The target was a helix-turn-helix transcriptional regulator from Gemmiger, or possibly one domain of it.

Target sequence: MTKELGQRIRAERTARKMTQEELAERADLHPTYIGQVERGEKSLTIASLEKIVEGLGISFSDLFENLQPPTKPASYAMKCYNIVNSYPEKTQKQFYDVLCAAEKLAK

Starting minibinder sequence: SLSEEEEAAYKRRFVRVYQQGRIPGLNLADVVAMGYFEFEDAVIVVAYDENGRVWYVIFPKSDEEEEAASQ

Predicted starting complex, target first:
Amino acid sequence: MTKELGQRIRAERTARKMTQEELAERADLHPTYIGQVERGEKSLTIASLEKIVEGLGISFSDLFENLQPPTKPASYAMKCYNIVNSYPEKTQKQFYDVLCAAEKLAK
Amino acid sequence: SLSEEEEAAYKRRFVRVYQQGRIPGLNLADVVAMGYFEFEDAVIVVAYDENGRVWYVIFPKSDEEEEAASQ
């Protein structure tokens, strides 16, 4: 996790042809800290991450969109949970009633 | 790193923020992957849709801090 984020920060910095010193100045952080973060040697606070992405000129969404995160595909249980919760409560009950009926047939 | 129970709890909190209308543009039914990033002072829950778009919510590790949501 920390290593993957640090590698992404380094990639975004180098793509913009910035040195670690330039990013540190823009982010109001120490160059040593930037190096440590990029190598995964330091955990970040949210405040430090905000400063870094602002210094890079990107958003959190930009940073996370290109990460290869250790995310898991949503299980079918999680997909069902997400689908149900995208509807008002009265519709959620209708889904529940269908699941109950299906469960009786399967068992 | 978070336990399976802690991770599940944060993902449920993400859904609650969505239900409050605080993740504009997301259709929760379109989410195909979820994960998190743990920081010193927070957990960020991320969700990815079918098109690779990312949505996130920041959860401070203190119960007194407010959550924030953005794309």

All structures here were computed rather than measured, as was every gain, loss or lack of change in binding.

The first design made the changes E38N and V54I in the binder, and it ranked lower than the starting sequence, which served as the reference. E38, on the first strand, had grazed target M1, while V54, on the third, had rested against target S61. The variant could not be placed reliably on the target, so neither the lost charge nor the added bulk could be singled out.

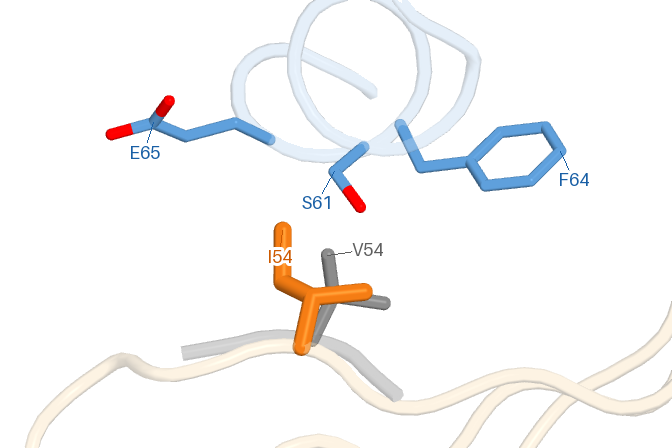
V54I with target S61, F64 and E65; in the close-ups the old side chain is gray, the new one orange and target residues blue. Here and below, any dashes link polar atoms that lie close in one sampled model; the discussion ignores those that don't recur across predictions.

With D41Q, predicted affinity was far lower. This binder loop aspartate had lain against target T45 and hydrogen-bonded to the backbone of I46, at the start of a target helix. Short carboxylates suit the exposed backbone NH groups at such helix ends, and the longer, neutral glutamine may have been a poor substitute, although its binding mode was uncertain.

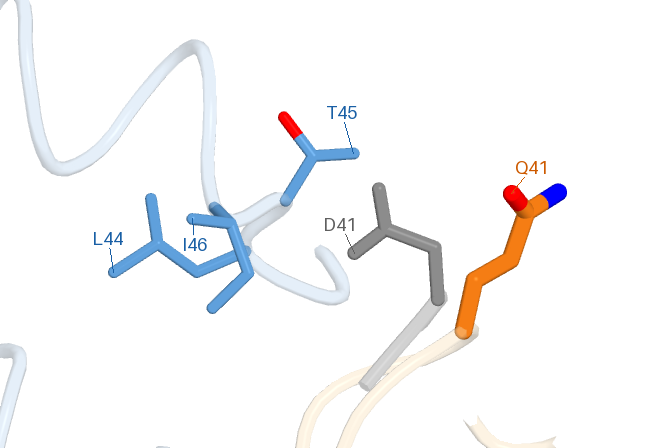
D41Q with target L44, T45 and I46.

V15I and Q19R, both in the binder's first helix, came out far ahead in the prediction. V15 had touched target Y81 and N85, and Q19 had hydrogen-bonded to N85. Now I15 met target S86 and R19 lay against target Y87. The longer side chains plausibly reached farther toward the end of that target helix, though their contributions could not be separated. This design became the reference.

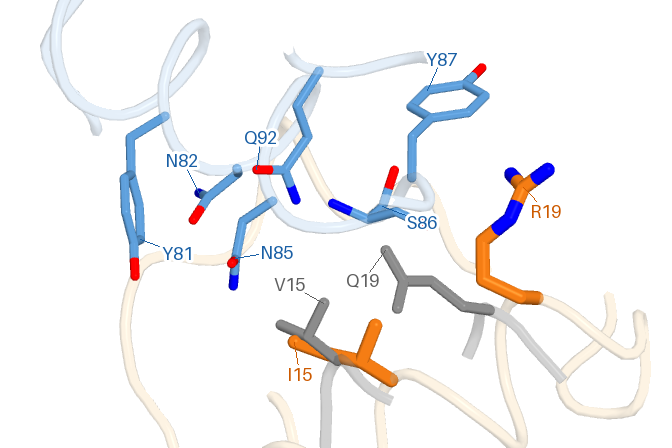
Q19R and V15I with target Y81, N82, N85, S86, Y87 and Q92.

Computed binding went down sharply with R19M and Q71D. Methionine only brushed target Y81 instead of lying on Y87, and the binder's last residue lost its faint contact with target S61. The binder shifted, and its loop residues L28, A29 and V31 lost contacts with target S86, I83 and N82, respectively. A long side chain without arginine's charged tip may have been insufficient, but Q71D could also have contributed.

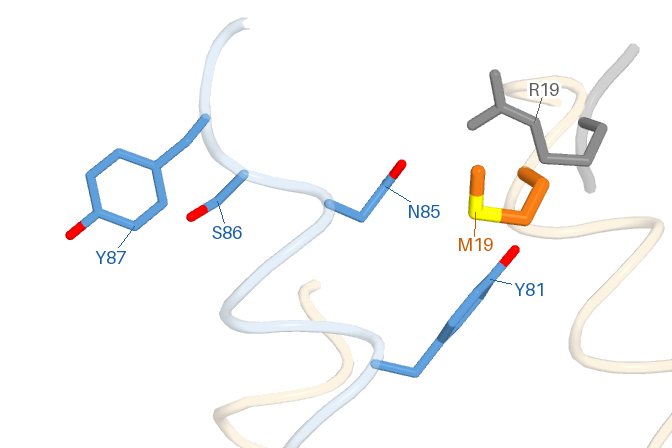
R19M with target Y81, N85, S86 and Y87.

The design carrying V32I and Q71Y ranked much lower. On the binder's first strand, V32 had nestled against target T71 and A74, whereas isoleucine made a backbone hydrogen bond to A74 in place of that packing. Y71 found no lasting partner. The target loop may have had little room for a larger side chain, although the pair of changes left this unresolved.

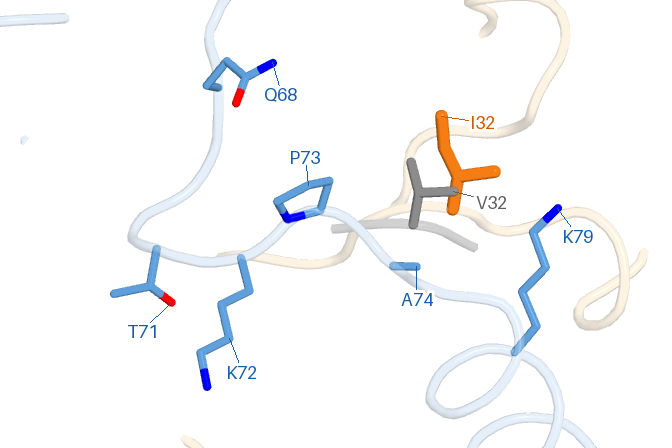
V32I with target Q68, T71, K72, P73, A74 and K79.

Predicted affinity was lower for V32F with Y48F. Despite its size, binder F32 scarcely reached target A74. Y48, on the binder's second strand, had hydrogen-bonded to the backbone of target F64 while contacting F64, Q68 and P69. Phenylalanine lay against L67, Q68 and P69 but had no hydroxyl to make that bond, so either change offered a plausible cause.

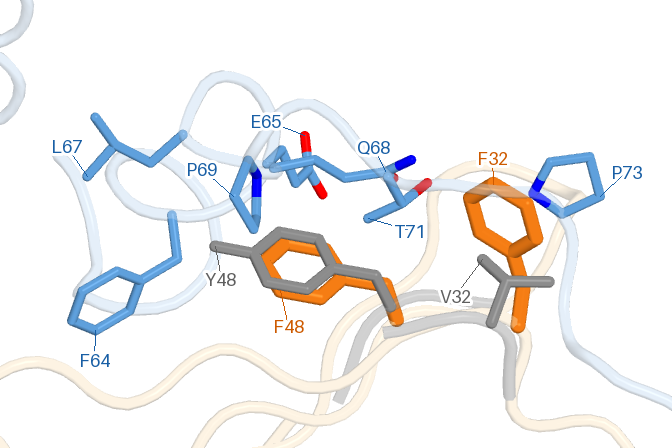
Y48F and V32F with target F64, E65, L67, Q68, P69, T71 and P73.

F37N together with Y48I fell far behind in the prediction. F37, on the binder's first strand, had covered the nonpolar target residues M1, F64 and L67. The changes put a polar amide there and removed both the ring and the hydroxyl at binder position 48. No dependable arrangement of the complex emerged, so weakened packing around target F64 remained an inference.

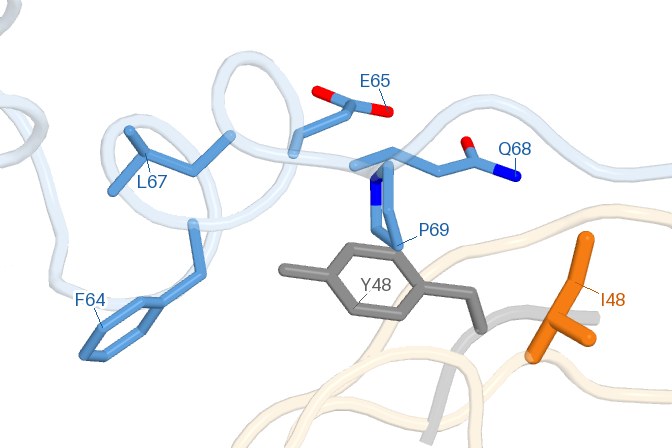
Y48I, with the variant laid onto the earlier design's pose, beside target F64, E65, L67, Q68 and P69.

F37I alone left computed binding about the same. Isoleucine kept the contacts with target M1 and F64 and gave up L67, while binder A29 and E50 gained contacts elsewhere. Position 37 apparently did not require an aromatic ring. With no clear gain, the reference kept F37.

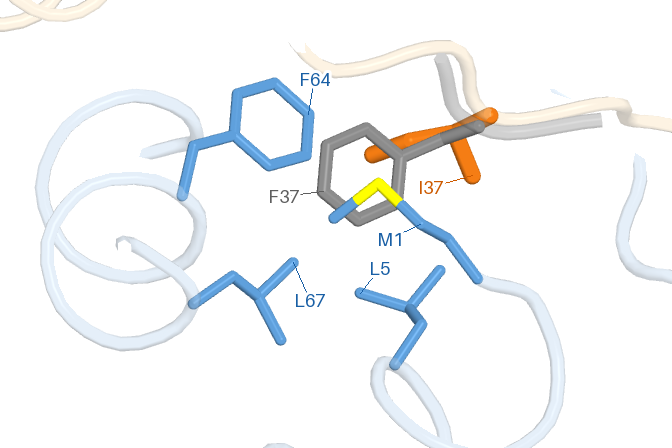
F37I with target M1, L5, F64 and L67.

A33N and Y48R gave a much lower predicted affinity. The small A33, on the binder's first strand, had fitted against target P69 and T71, and asparagine held neither. Binder R48 hydrogen-bonded to the backbone of target F64, E65 and Q68 but no longer packed against F64 or P69. The added hydrogen bonds seemingly did not repay the nonpolar contact lost across the two positions.

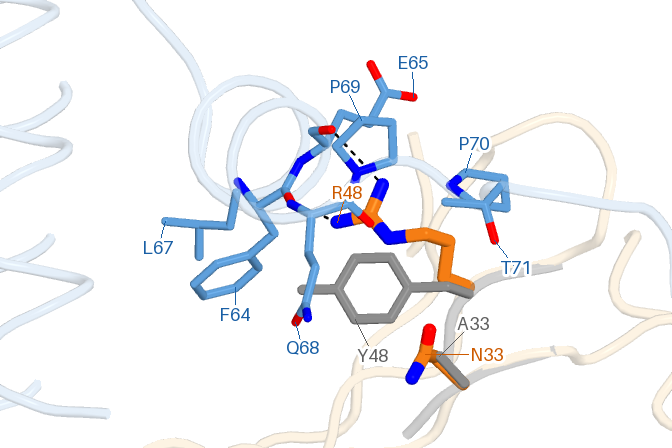
Y48R and A33N with target F64, E65, L67, Q68, P69, P70 and T71.

The combination of R19E and F37L ranked lower. Leucine preserved the contacts with target M1, F64 and L67, while glutamate left target Y87 and hydrogen-bonded to Y81. The binder moved, again breaking the contacts of its L28, A29 and V31 with target S86, I83 and N82. This suggested that the charge reversal was the more disruptive change, without isolating it.

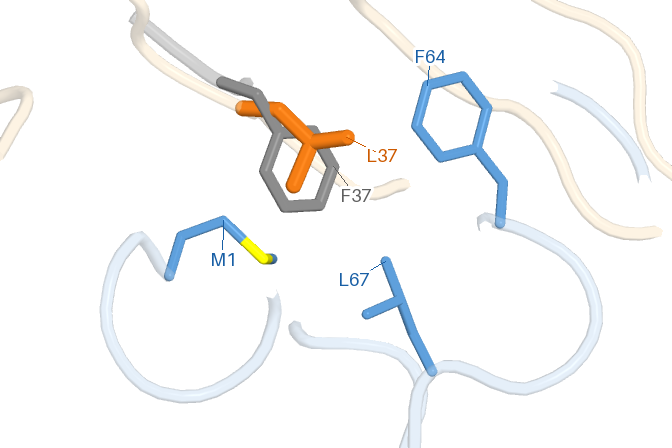
F37L with target M1, F64 and L67.

Computed binding dropped steeply with R19Q and E50V. The restored glutamine only skimmed target Y81 and N85, and valine removed the salt bridge between binder loop residue E50 and target K79. The binder shifted and lost contacts with target I83 and S86. Either the missing arginine or the missing ion pair could have been responsible.

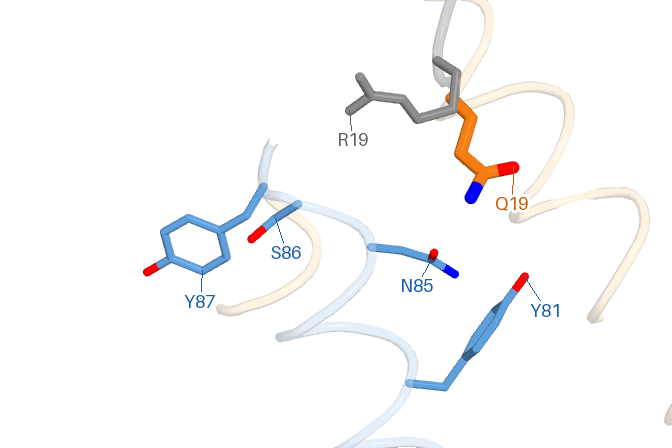
R19Q with target Y81, N85, S86 and Y87.

Y36V ranked about level with the reference and was not carried forward. Tyrosine and valine at this position on the binder's first strand both made only marginal contact with target M1, which probably explained why the large ring was dispensable.

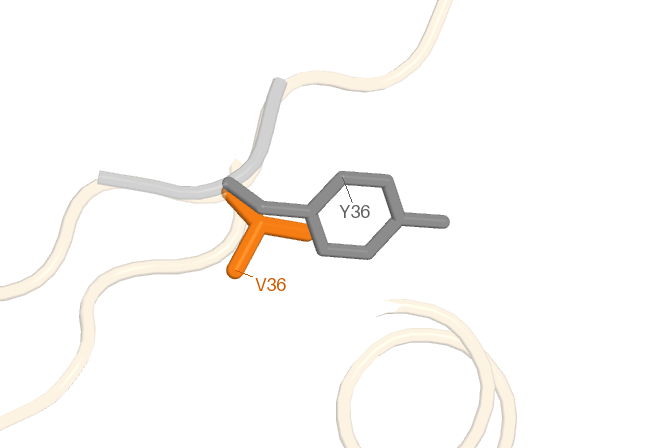
Y36V, with no target residue close enough to be drawn.

R19E paired with W55Y came out far behind in the prediction. Glutamate hardly touched target Y81, and the binder loop once more lost contacts with target N82, I83 and S86. Neither tryptophan nor tyrosine at position 55, on the binder's third strand, engaged the target consistently. The contacts did not explain why this loss exceeded that of the earlier R19E design, though W55 may have supported the binder's own fold.

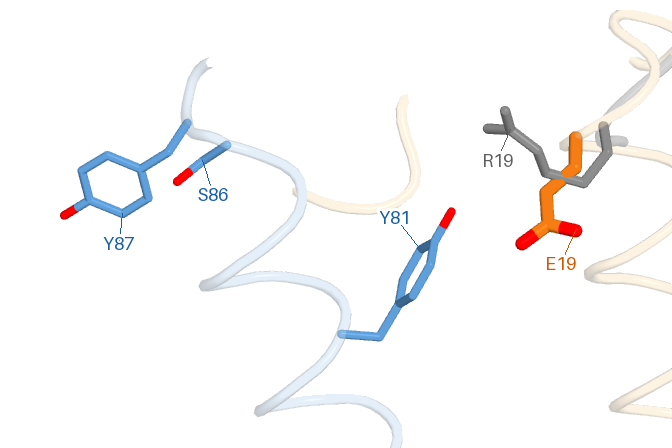
R19E with target Y81, S86 and Y87.

With Y48W, predicted affinity was higher. Tryptophan kept the hydrogen bond to the backbone of target F64 and the contacts with F64, Q68 and P69, and it added L67. Binder A29, E50 and Y56 also gained contacts with target K79, A74 and F64, respectively. The indole probably suited the site because it combined a broader nonpolar face with a hydrogen-bond donor. This design became the new reference.

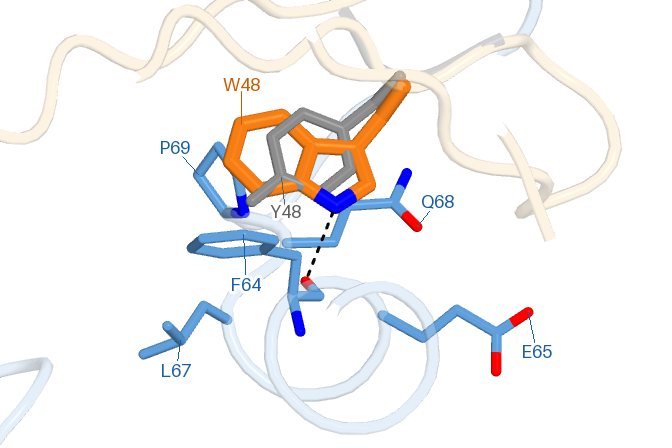
Y48W with target F64, E65, L67, Q68 and P69.

V46W ranked far lower. V46, near W48 on the binder's second strand, had sat against target F64, but the new tryptophan met target Q68 instead. Binder W48 lost its hydrogen bond, and binder A33 and I44 lost target P69 and F60. A second indole was probably too bulky for this space and disturbed its neighbors.

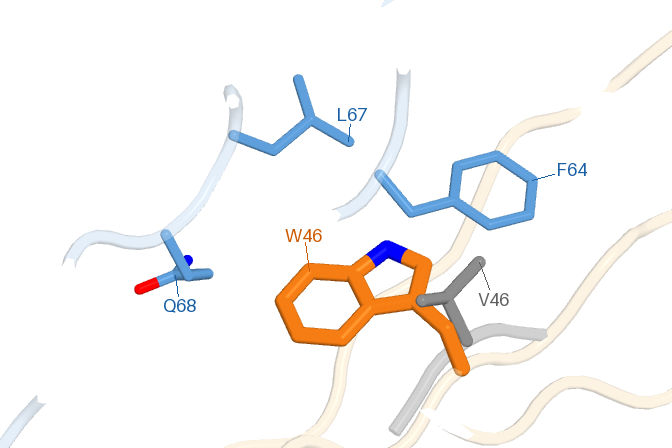
V46W with target F64, L67 and Q68.

Computed binding went down markedly with D30T and D41A, both in binder loops. D30 had formed a salt bridge with target K79, and D41 had engaged target T45 and the I46 backbone. Neither replacement kept a stable contact, and binder R19 also lost its hydrogen bond to target Y87. The result agreed with D41Q in suggesting a need for aspartate at position 41, but left the share of D30T unknown.

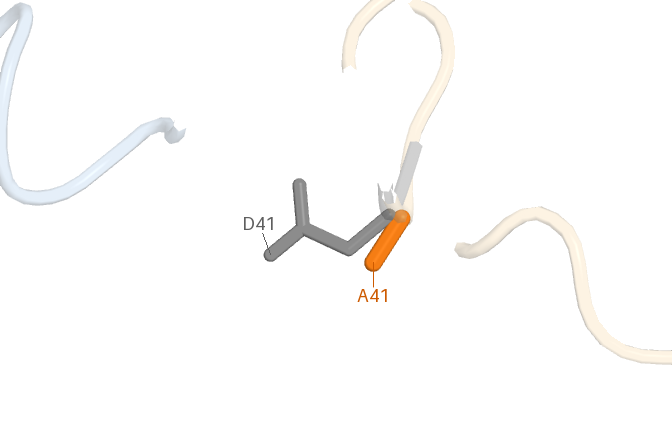
D41A, with the old binder laid onto the new pose and no target residue close enough to be drawn.

The best design overall carried V15I, Q19R and Y48W. It ranked far higher than the starting sequence, and its interface was predicted with confidence.

Final minibinder sequence: SLSEEEEAAYKRRFIRVYRQGRIPGLNLADVVAMGYFEFEDAVIVVAWDENGRVWYVIFPKSDEEEEAASQ

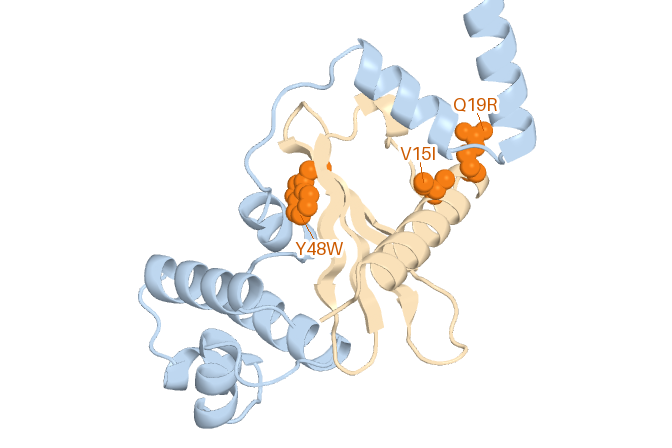
The whole final complex, with the target pale blue, the binder pale orange and the side chains that differ from the start as orange spheres.

The predictions favored a nonpolar binder face over target I46, F60, F64 and L67. Tryptophan was the best residue tried at binder position 48, offering both packing and a hydrogen bond to the target backbone, while position 46 preferred compact valine to tryptophan. Position 37 accepted phenylalanine or isoleucine. Binder F39, I44, Y56 and I58 completed this face and reached target L5, L44 and L49 through F39, but they were never varied.

Around that face, the predictions favored binder D41 at the backbone of target I46, and I15 with R19 against target S86 and Y87. They also supported keeping the small V32 and A33 along the target loop from P69 to A74, and the acidic D30 and E50 beside target K79, although these were tested only in paired changes. The changes to avoid, by these predictions, were replacing D41, crowding position 46 and, less certainly, giving up R19 or stripping position 48 of its ring or its hydrogen-bond donor.